The target is a pseudouridine synthase from Pseudomonadota, an enzyme that converts uridine in RNA to pseudouridine. The site in question is built mostly from loops, with contributions from helix and strand, and it is rich in arginine.

The target sequence, which may be a single domain of the enzyme, is: MLILFNKPFNVLSQFTDKGNEGSDRQTLSDYIDVPRVYAAGRLDRDSEGLLLLTDDGKLQNRIASPKNKMPKTYWVQVEGIPDDAALNALGAGVTLKDGKTRPAKARRMEEPAGLWPRTPPVRFRKSVPDSWLELTITEGRNRQVRRMTAAVGHPTLRLIRYSVGKWSIDGLETGTYRSE

The starting design is a helical minibinder of 64 residues: QALAELEAFMSAYFEEDDSAEFRAALSDPDNIDKAEALVDDYGYPSYIADEFKQLLRRFRRELR

Backbone model:
């Protein structure tokens, strides 16, 4: 069984909130009423979009194993408007403290059509324009997209994982899931 | 007091595993600069990073 979930902002990618007593933080249990599934990979609490869940350990390994270099495509709202040099750097690889990133695909894009609102909204800063990027990577270091865009001078404001491999959020409303 | 505010901030905005790394950086008062560098390295929005740094500076002052 494979579950495709369009995770809202500020939802933990786990079914319990261990170690944070008294918190109002939401978990997967607030959205997914399917027993005995677990996340295939991770999606940060402050990220949105596609999270895959399964009850099949072989499928989980195929999706999550770094050896498989499963491509992940993100919609990225960034501070400022990256020039061609910044996009080329994202594509060629960015030197982070844990090493240079692998080659990626980076392009400018318009705000996604029909984009659901984030709750709470991204803070508006009238003196700093923002823009959208499509970024496809084949690795998954901790906060990698955010670290990459910040390193080229354009911190991420909103991050949405559009797709993992062949699976995407097409036809999947925020906070909902479907089986495949 | 500032430490309590830092803990609340990290709980509200940071991943739990990332919070542990920040706490390790804060365990030695001489390492507060490492926590400032770390928030920049994690790529948080500028307003989040600025707010966290303001709390770090208050924490440093209270240790004196």
């Amino acid at each position: 069984m494979l579950i495709l979930f369009n995770k809202p902002f500020n939802v933990l990618s786990q079914f319990t909130d261990k170690g944070n007593e008294g918190s109002d933080r939401q978990t997967l249990s607030d959205y997914i009423d399917v027993p005995r599934v677990y996340a295939a990979g991770r999606l940060d609490r402050d990220s949105e979009g596609l999270l895959l869940l399964t009850d099949d350990g072989k499928l989980q390994n195929r999706i999550a194993s770094p050896k498989n270099k499963m491509p992940k495509t993100y919609w990225v709202q960034v501070e400022g408007i990256p020039d061609d040099a910044a996009l080329n750097a994202l594509g060629a690889g960015v030197t982070l403290k844990d090493g240079k990133t692998r080659p990626a695909k980076a392009r400018r894009m318009e705000e996604p059509a029909g984009l659901w609102p984030r709750t709470p909204p991204v803070r508006f800063r009238k003196s700093v324009p923002d823009s959208w990027l499509e970024l496809t990577i084949t690795e998954g270091r901790n906060r990698q997209v955010r670290r990459m865009t910040a390193a080229v001078g354009h911190p991420t404001l909103r991050l949405i994982r559009y797709s993992v491999g062949k699976w995407s959020i097409d036809g999947l409303e925020t906070g909902t899931y479907r089986s495949e | 007091q500032a430490l309590a505010e830092l803990e609340a901030f990290m709980s509200a905005y940071f991943e739990e595993d990332d919070s542990a790394e920040f706490r390790a950086a804060l365990s030695d008062p001489d390492n507060i600069d490492k926590a400032e560098a770390l928030v920049d390295d994690y790529g948080y929005p500028s307003y989040i990073a600025d707010e966290f740094k303001q709390l770090l500076r208050r924490f440093r002052r209270e240790l004196r």

All the structures and binding effects described here come from computational prediction, and none from measurement.

In the starting model, the binder's S11, F14 and E15 hydrogen bond to target R45, and its D18 to target N142. Binder D41 rests against target K97, while binder Y42 and Y44 lie against target R143. Further along, binder P45, S46 and Y47 meet target L157, E79 and R123, respectively. Each mutant is made from the best design so far, the baseline, and compared with it.

The first mutant carries S46L and Y47K in helix 4, where the serine hydrogen bonds to target E79 and the tyrosine leans on target R123. The pair is predicted to be strongly deleterious, and the binder can no longer be placed reliably. Leucine has no hydroxyl to offer, and lysine brings positive charge toward an arginine, so either could be responsible.

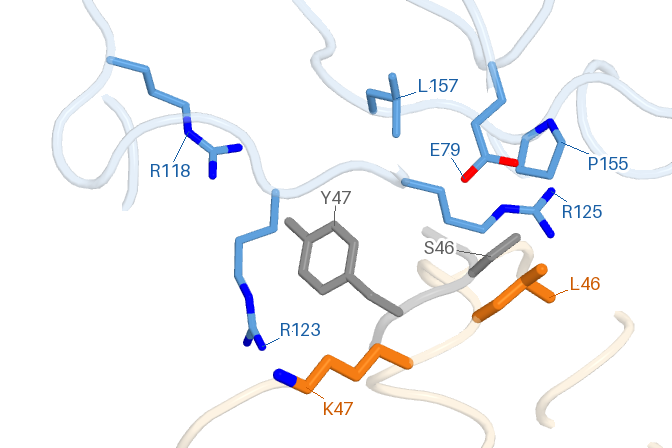
S46L and Y47K near target E79, R123 and R125, with old side chains in gray, new ones in orange and target residues in blue. Throughout, dashed lines are the polar contacts of just the one model drawn; the text counts only contacts that most of the models share.

M10Y and A12W change helix 1 residues that only graze target R45. The predicted effect is severely deleterious. No dependable binding mode emerges, and such light contacts do not explain why, although the bulky rings might disturb how the helix sits.

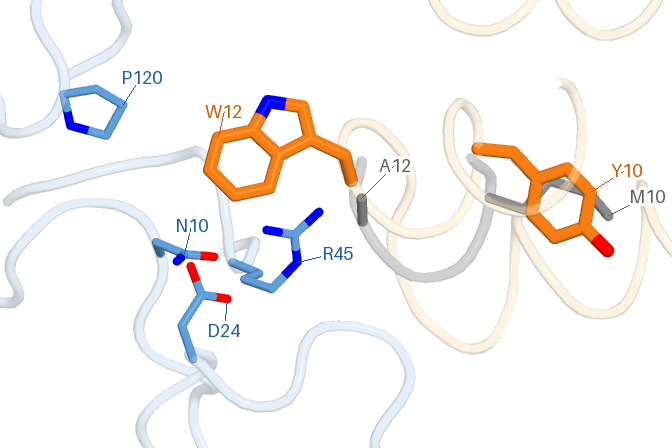
M10Y and A12W, with target N10, D24, R45 and P120.

Y13H alters a helix 1 residue that brushes target R45, D46 and R123, while E16D shortens a helix 2 residue with no lasting target contact. This mutant is predicted to be beneficial and becomes the baseline. Binder D16 forms a salt bridge with target R25, despite the like charge of target D17 nearby, and binder H13 stays peripheral. The new bridge is a plausible source of the gain, though neither mutation is tested alone.

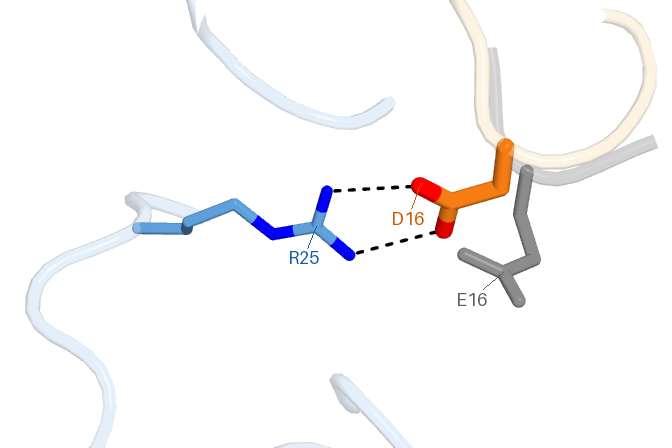
E16D beside target R25.

D17L, D40L and G43L introduce three leucines. Binder D17 forms a salt bridge with target R42, binder D40 skims target A150, and the loop glycine lightly touches target R146, A150 and T156. Together they are predicted to be highly deleterious, leaving no credible complex. Lost negative charge may matter, as may crowding where the glycine has no side chain to accommodate.

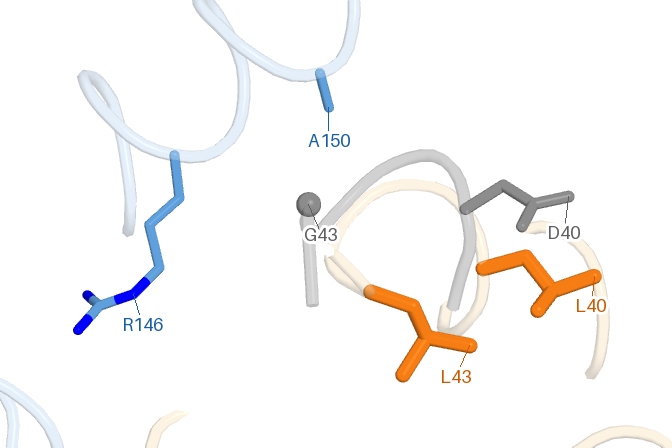
G43L and D40L laid onto the baseline's pose, near target R146 and A150.

Next come Y42L, D50E and R64Q. The tyrosine, in helix 3, lies against target R143 and makes a backbone hydrogen bond to it; the aspartate pairs with target R125; the terminal arginine has no steady partner. The prediction is beneficial, and all three mutations join the baseline. Binder L42 keeps the backbone bond, suggesting that the ring is dispensable. However, binder E50 and Q64 make no steady contact and binder D18 loses its bond to target N142, so the contacts leave the gain unexplained.

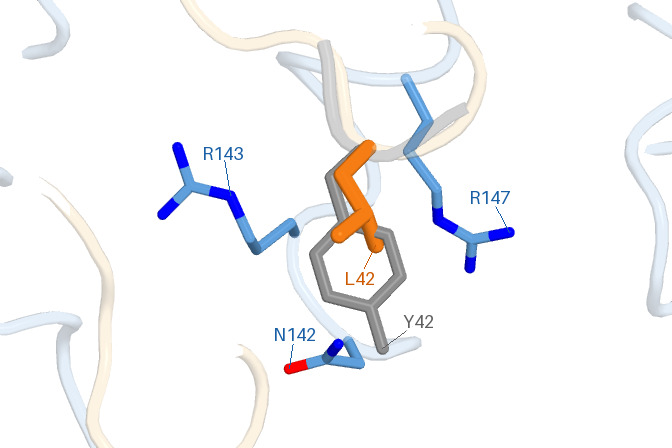
Y42L with target N142, R143 and R147.

L42E, Y44K and Y47Q replace the leucine bonded through its backbone to target R143, the loop tyrosine resting on that arginine, and the tyrosine on target R123. This combination is predicted to be strongly deleterious. The binder finds no reliable position, perhaps because flexible polar side chains cannot replace the broad surfaces on which the arginines lie.

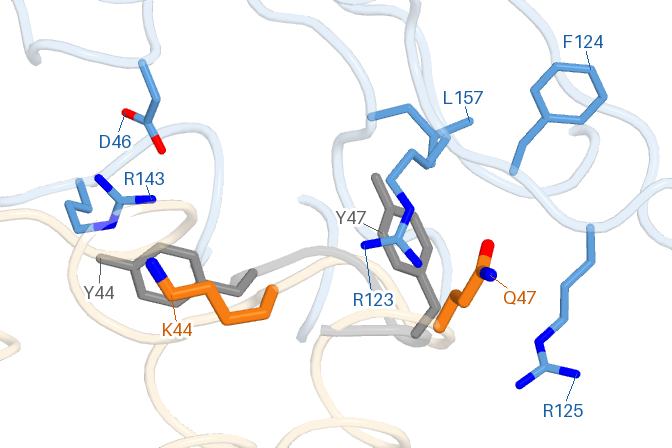
Y44K and Y47Q among target D46, R123, R125 and R143.

D41A changes a helix 3 aspartate that nestles against target K97 in a salt bridge, and Y44Q changes the tyrosine on target R143. The mutant is predicted to be deleterious. Both new side chains make only glancing contact, and binder D18 loses a salt bridge with target R143. Weaker charge pairing and looser packing probably share the blame.

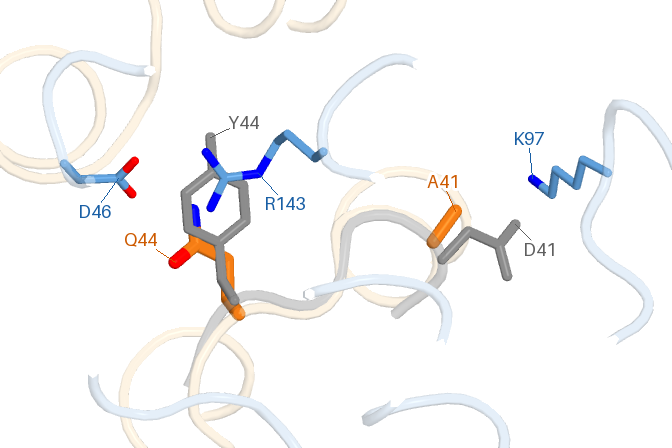
D41A and Y44Q with target D46, K97 and R143.

A12S, L42P and P45I affect an alanine with no steady contact, the leucine bonded to target R143, and a loop proline resting on target L157. A large deleterious effect is predicted, with no trustworthy docked arrangement. Proline could distort the end of helix 3, and removing the existing proline could loosen the following loop.

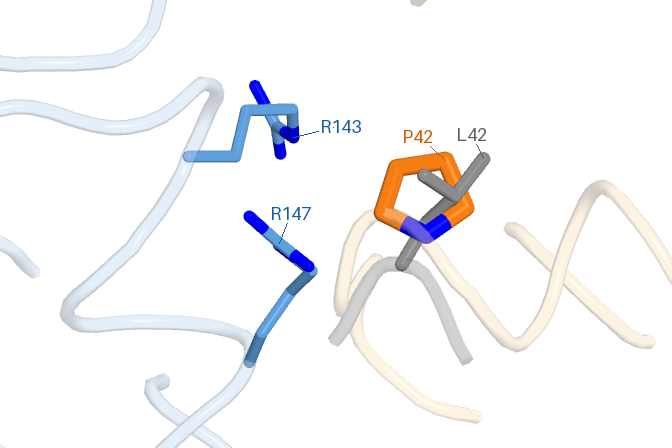
L42P near target R143 and R147.

E15H is paired with Y44E. The binder's loop glutamate lies against target D44 and R45 and hydrogen bonds to the backbone of target R45 and D46, despite the nearby acidic side chains; the tyrosine covers target R143. The outcome is predicted to be strongly deleterious. Binder H15 still touches target D44 but lacks the backbone bonds. Binder E44 gains a salt bridge with target R143 but sits near the like-charged target D46, and binder L42 loses its backbone bond. The new charge pair apparently cannot repay those losses.

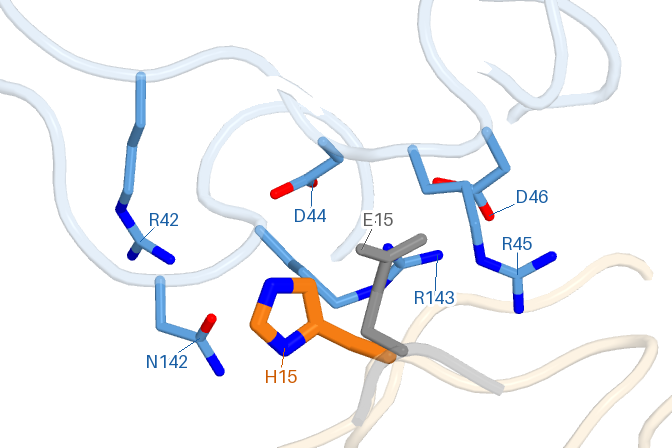
E15H beside target D44, R45, D46 and R143.

D16M replaces the aspartate paired with target R25, and Y44Q again replaces the ring on target R143. This pair is predicted to be highly deleterious. The methionine only brushes target N20 and R25, and the glutamine hardly engages. Binder E15 also loses its bond to target D46, and binder D18 its bridge to target R143. Y44Q fares worse here than alongside D41A, which hints that binder D16 is valuable.

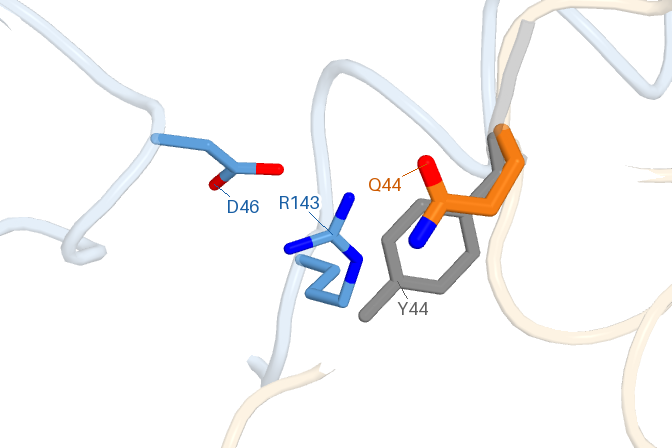
Y44Q with target D46 and R143.

Q1S changes the binder's first residue, which has no steady contact, and F14M changes a loop residue whose backbone bonds to target R45. The mutant is predicted to be beneficial, so both mutations are carried forward. Methionine keeps the backbone bond and serine stays uninvolved, but contacts shift elsewhere. Binder D41 trades its salt bridge with target K97 for a bridge and a backbone hydrogen bond to target R147. Binder D18 switches from target R143 to N142, and binder E15 lets go of the target D46 backbone. A subtle reseating of the binder may account for the gain.

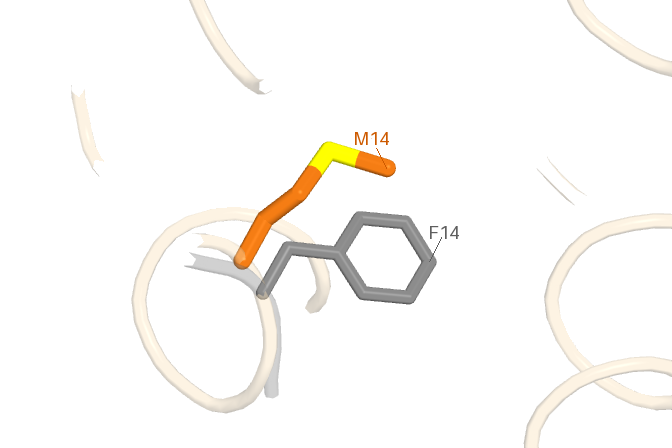
F14M, with no target residue close enough to be drawn.

D17Y and A37D alter binder residues that now just skim target R42 and K97, respectively. The predicted effect is deleterious. The tyrosine hydrogen bonds to target D44 and lies against target N142 and R143, while the new aspartate finds no partner. Meanwhile the preceding rearrangement reverses, and losing the hold of binder D41 on target R147 may outweigh what the ring adds.

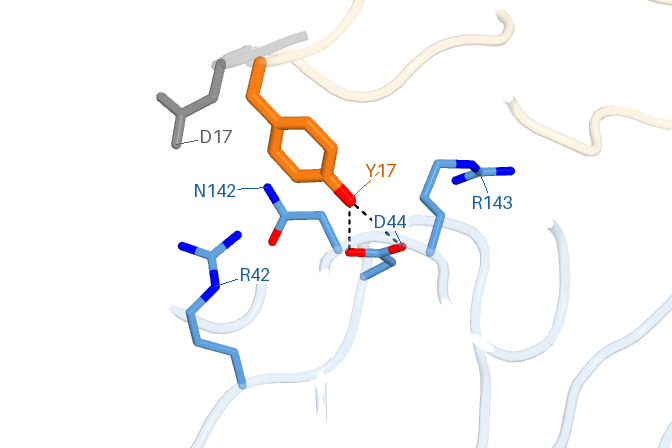
D17Y among target R42, D44, N142 and R143.

D41N, Y44R and Y47A replace the aspartate at target K97 and R147, the tyrosine on target R143, and the tyrosine now spanning target R123 and R125. The trio is predicted to be severely deleterious, and no convincing complex forms. Removing an acid and two rings while adding an arginine probably suits this positive surface poorly.

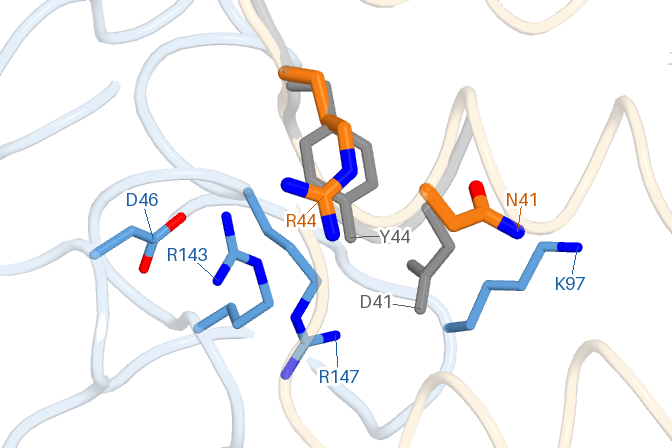
D41N and Y44R with target D46, K97, R143 and R147.

E15H returns with Y44N, changing the glutamate bonded to the target R45 backbone and the tyrosine against target R143. The prediction is strongly deleterious. Both new residues hydrogen bond to target R143, but the glutamate's backbone contact is gone, binder D41 releases target R147, and binder L42 no longer presses on target R143. Extra hydrogen bonds seem a poor exchange for the original fit.

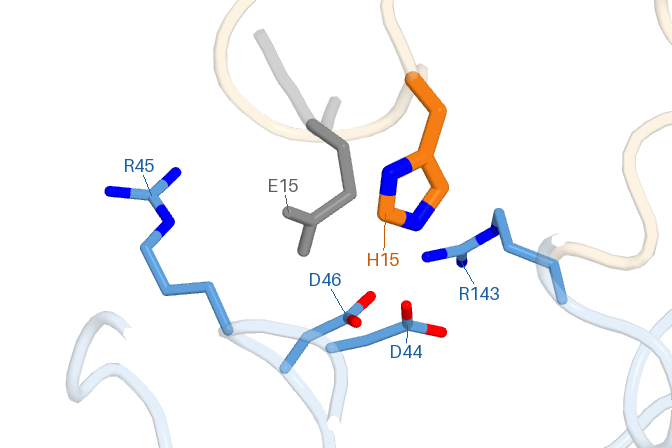
E15H near target D44, R45, D46 and R143.

D18Y and D41Q replace two aspartates, the first bonded to target N142 and the second engaging target K97 and R147. They are predicted to be highly deleterious. The tyrosine keeps the bond to target N142 and the glutamine still touches target K97, but the links to target R147 vanish and binder Y44 slips off target R143. Neutral side chains likely cannot stand in for the charge here.

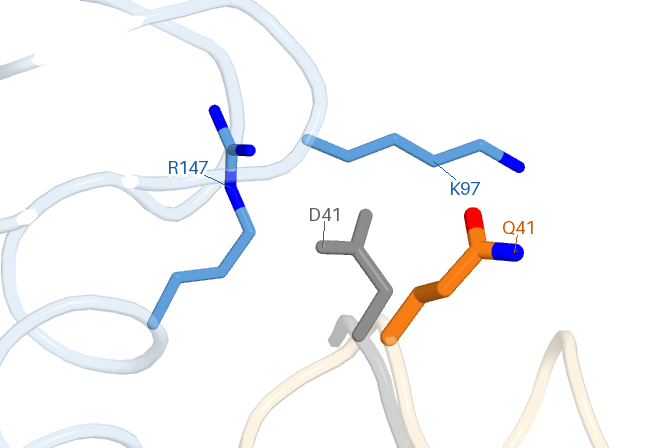
D41Q with target K97 and R147.

E15N and Y47D change the glutamate at target D44 and R45 and the tyrosine across target R123 and R125. The predicted result is strongly deleterious. Binder D47 forms salt bridges with target R123 and R125 but approaches the like-charged target E79. Binder N15 moves to target R143, and binder S11 loses its bond to target R45. Giving up that target loop may cost more than the bridges return.

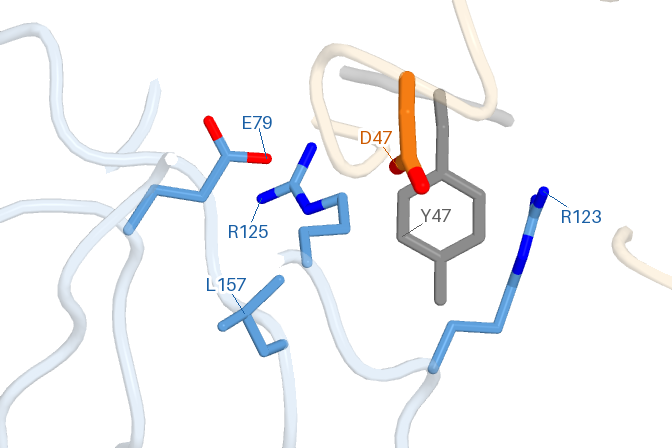
Y47D among target E79, R123, R125 and L157.

H13Q, at a residue grazing target R45 and D46, accompanies D41Q, at the partner of target K97 and R147. This mutant is predicted to be severely deleterious. Binder Q13 has no steady contact and binder Q41 only faint ones. Binder L42 loses its hold on target R143, although binder E15 gains a bridge there. Two poor results with D41Q cast suspicion on it without isolating it.

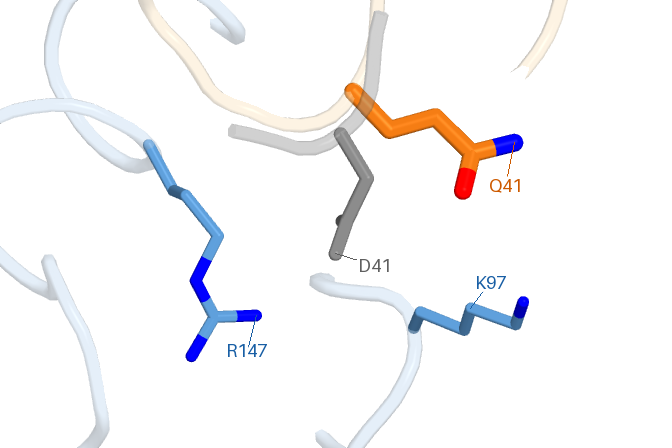
D41Q beside target K97 and R147.

D41R and L42V change neighbors in helix 3, the aspartate held by target K97 and R147 and the leucine set against target R143. They are predicted to be strongly deleterious. Both replacements make only marginal contact, and their backbone hydrogen bonds disappear. Arginine is probably repelled by the basic patch, and valine, shorter and branched near the backbone, may fit the helix less well.

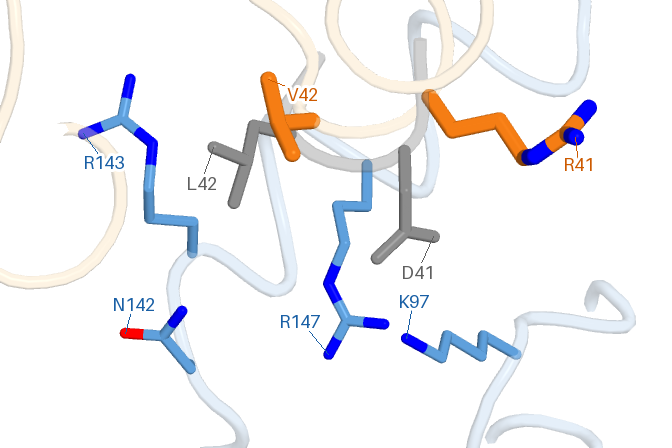
D41R and L42V with target K97, N142, R143 and R147.

The best design overall carries Q1S, Y13H, F14M, E16D, Y42L, D50E and R64Q. It is predicted to be far better than the start, and its interface is modelled with confidence.

Its sequence is: SALAELEAFMSAHMEDDDSAEFRAALSDPDNIDKAEALVDDLGYPSYIAEEFKQLLRRFRRELQ

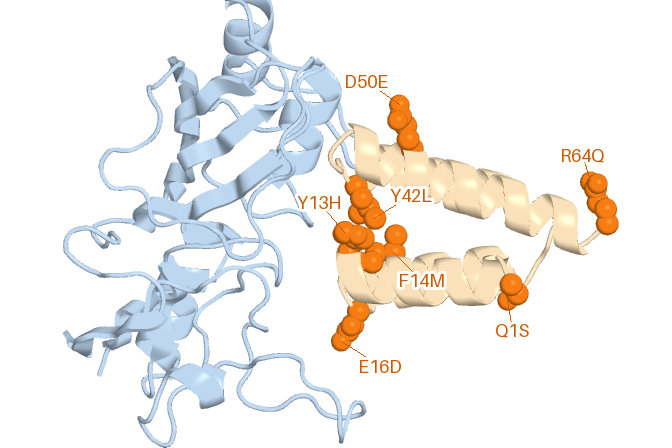
The final complex, with the target in pale blue, the binder in pale orange and side chains that differ from the start as orange spheres.

The predictions favor a binder that meets this basic site with well-placed acids, although mutations always come in groups and each position's role is an inference. Aspartate is favored at binder positions 16, 18 and 41, facing target R25, N142 and the K97/R147 pair, respectively. Glutamate at binder position 15 holds the backbone of target R45, supported by backbone bonds from binder S11 and M14.

They also favor broad surfaces against the arginines: tyrosine at binder position 44 for target R143, tyrosine at 47 for target R123 and R125, and a residue such as leucine at 42 that preserves the backbone bond to target R143. Binder G43, P45 and S46 are best retained, the latter two meeting target L157 and E79. The models disfavor adding positive charge along this stretch, neutralizing binder D41, putting proline in helix 3 and placing bulky rings at binder positions 10 and 12. They likewise disfavor trading the interface tyrosines for polar residues, even when the replacement makes a new salt bridge or hydrogen bond.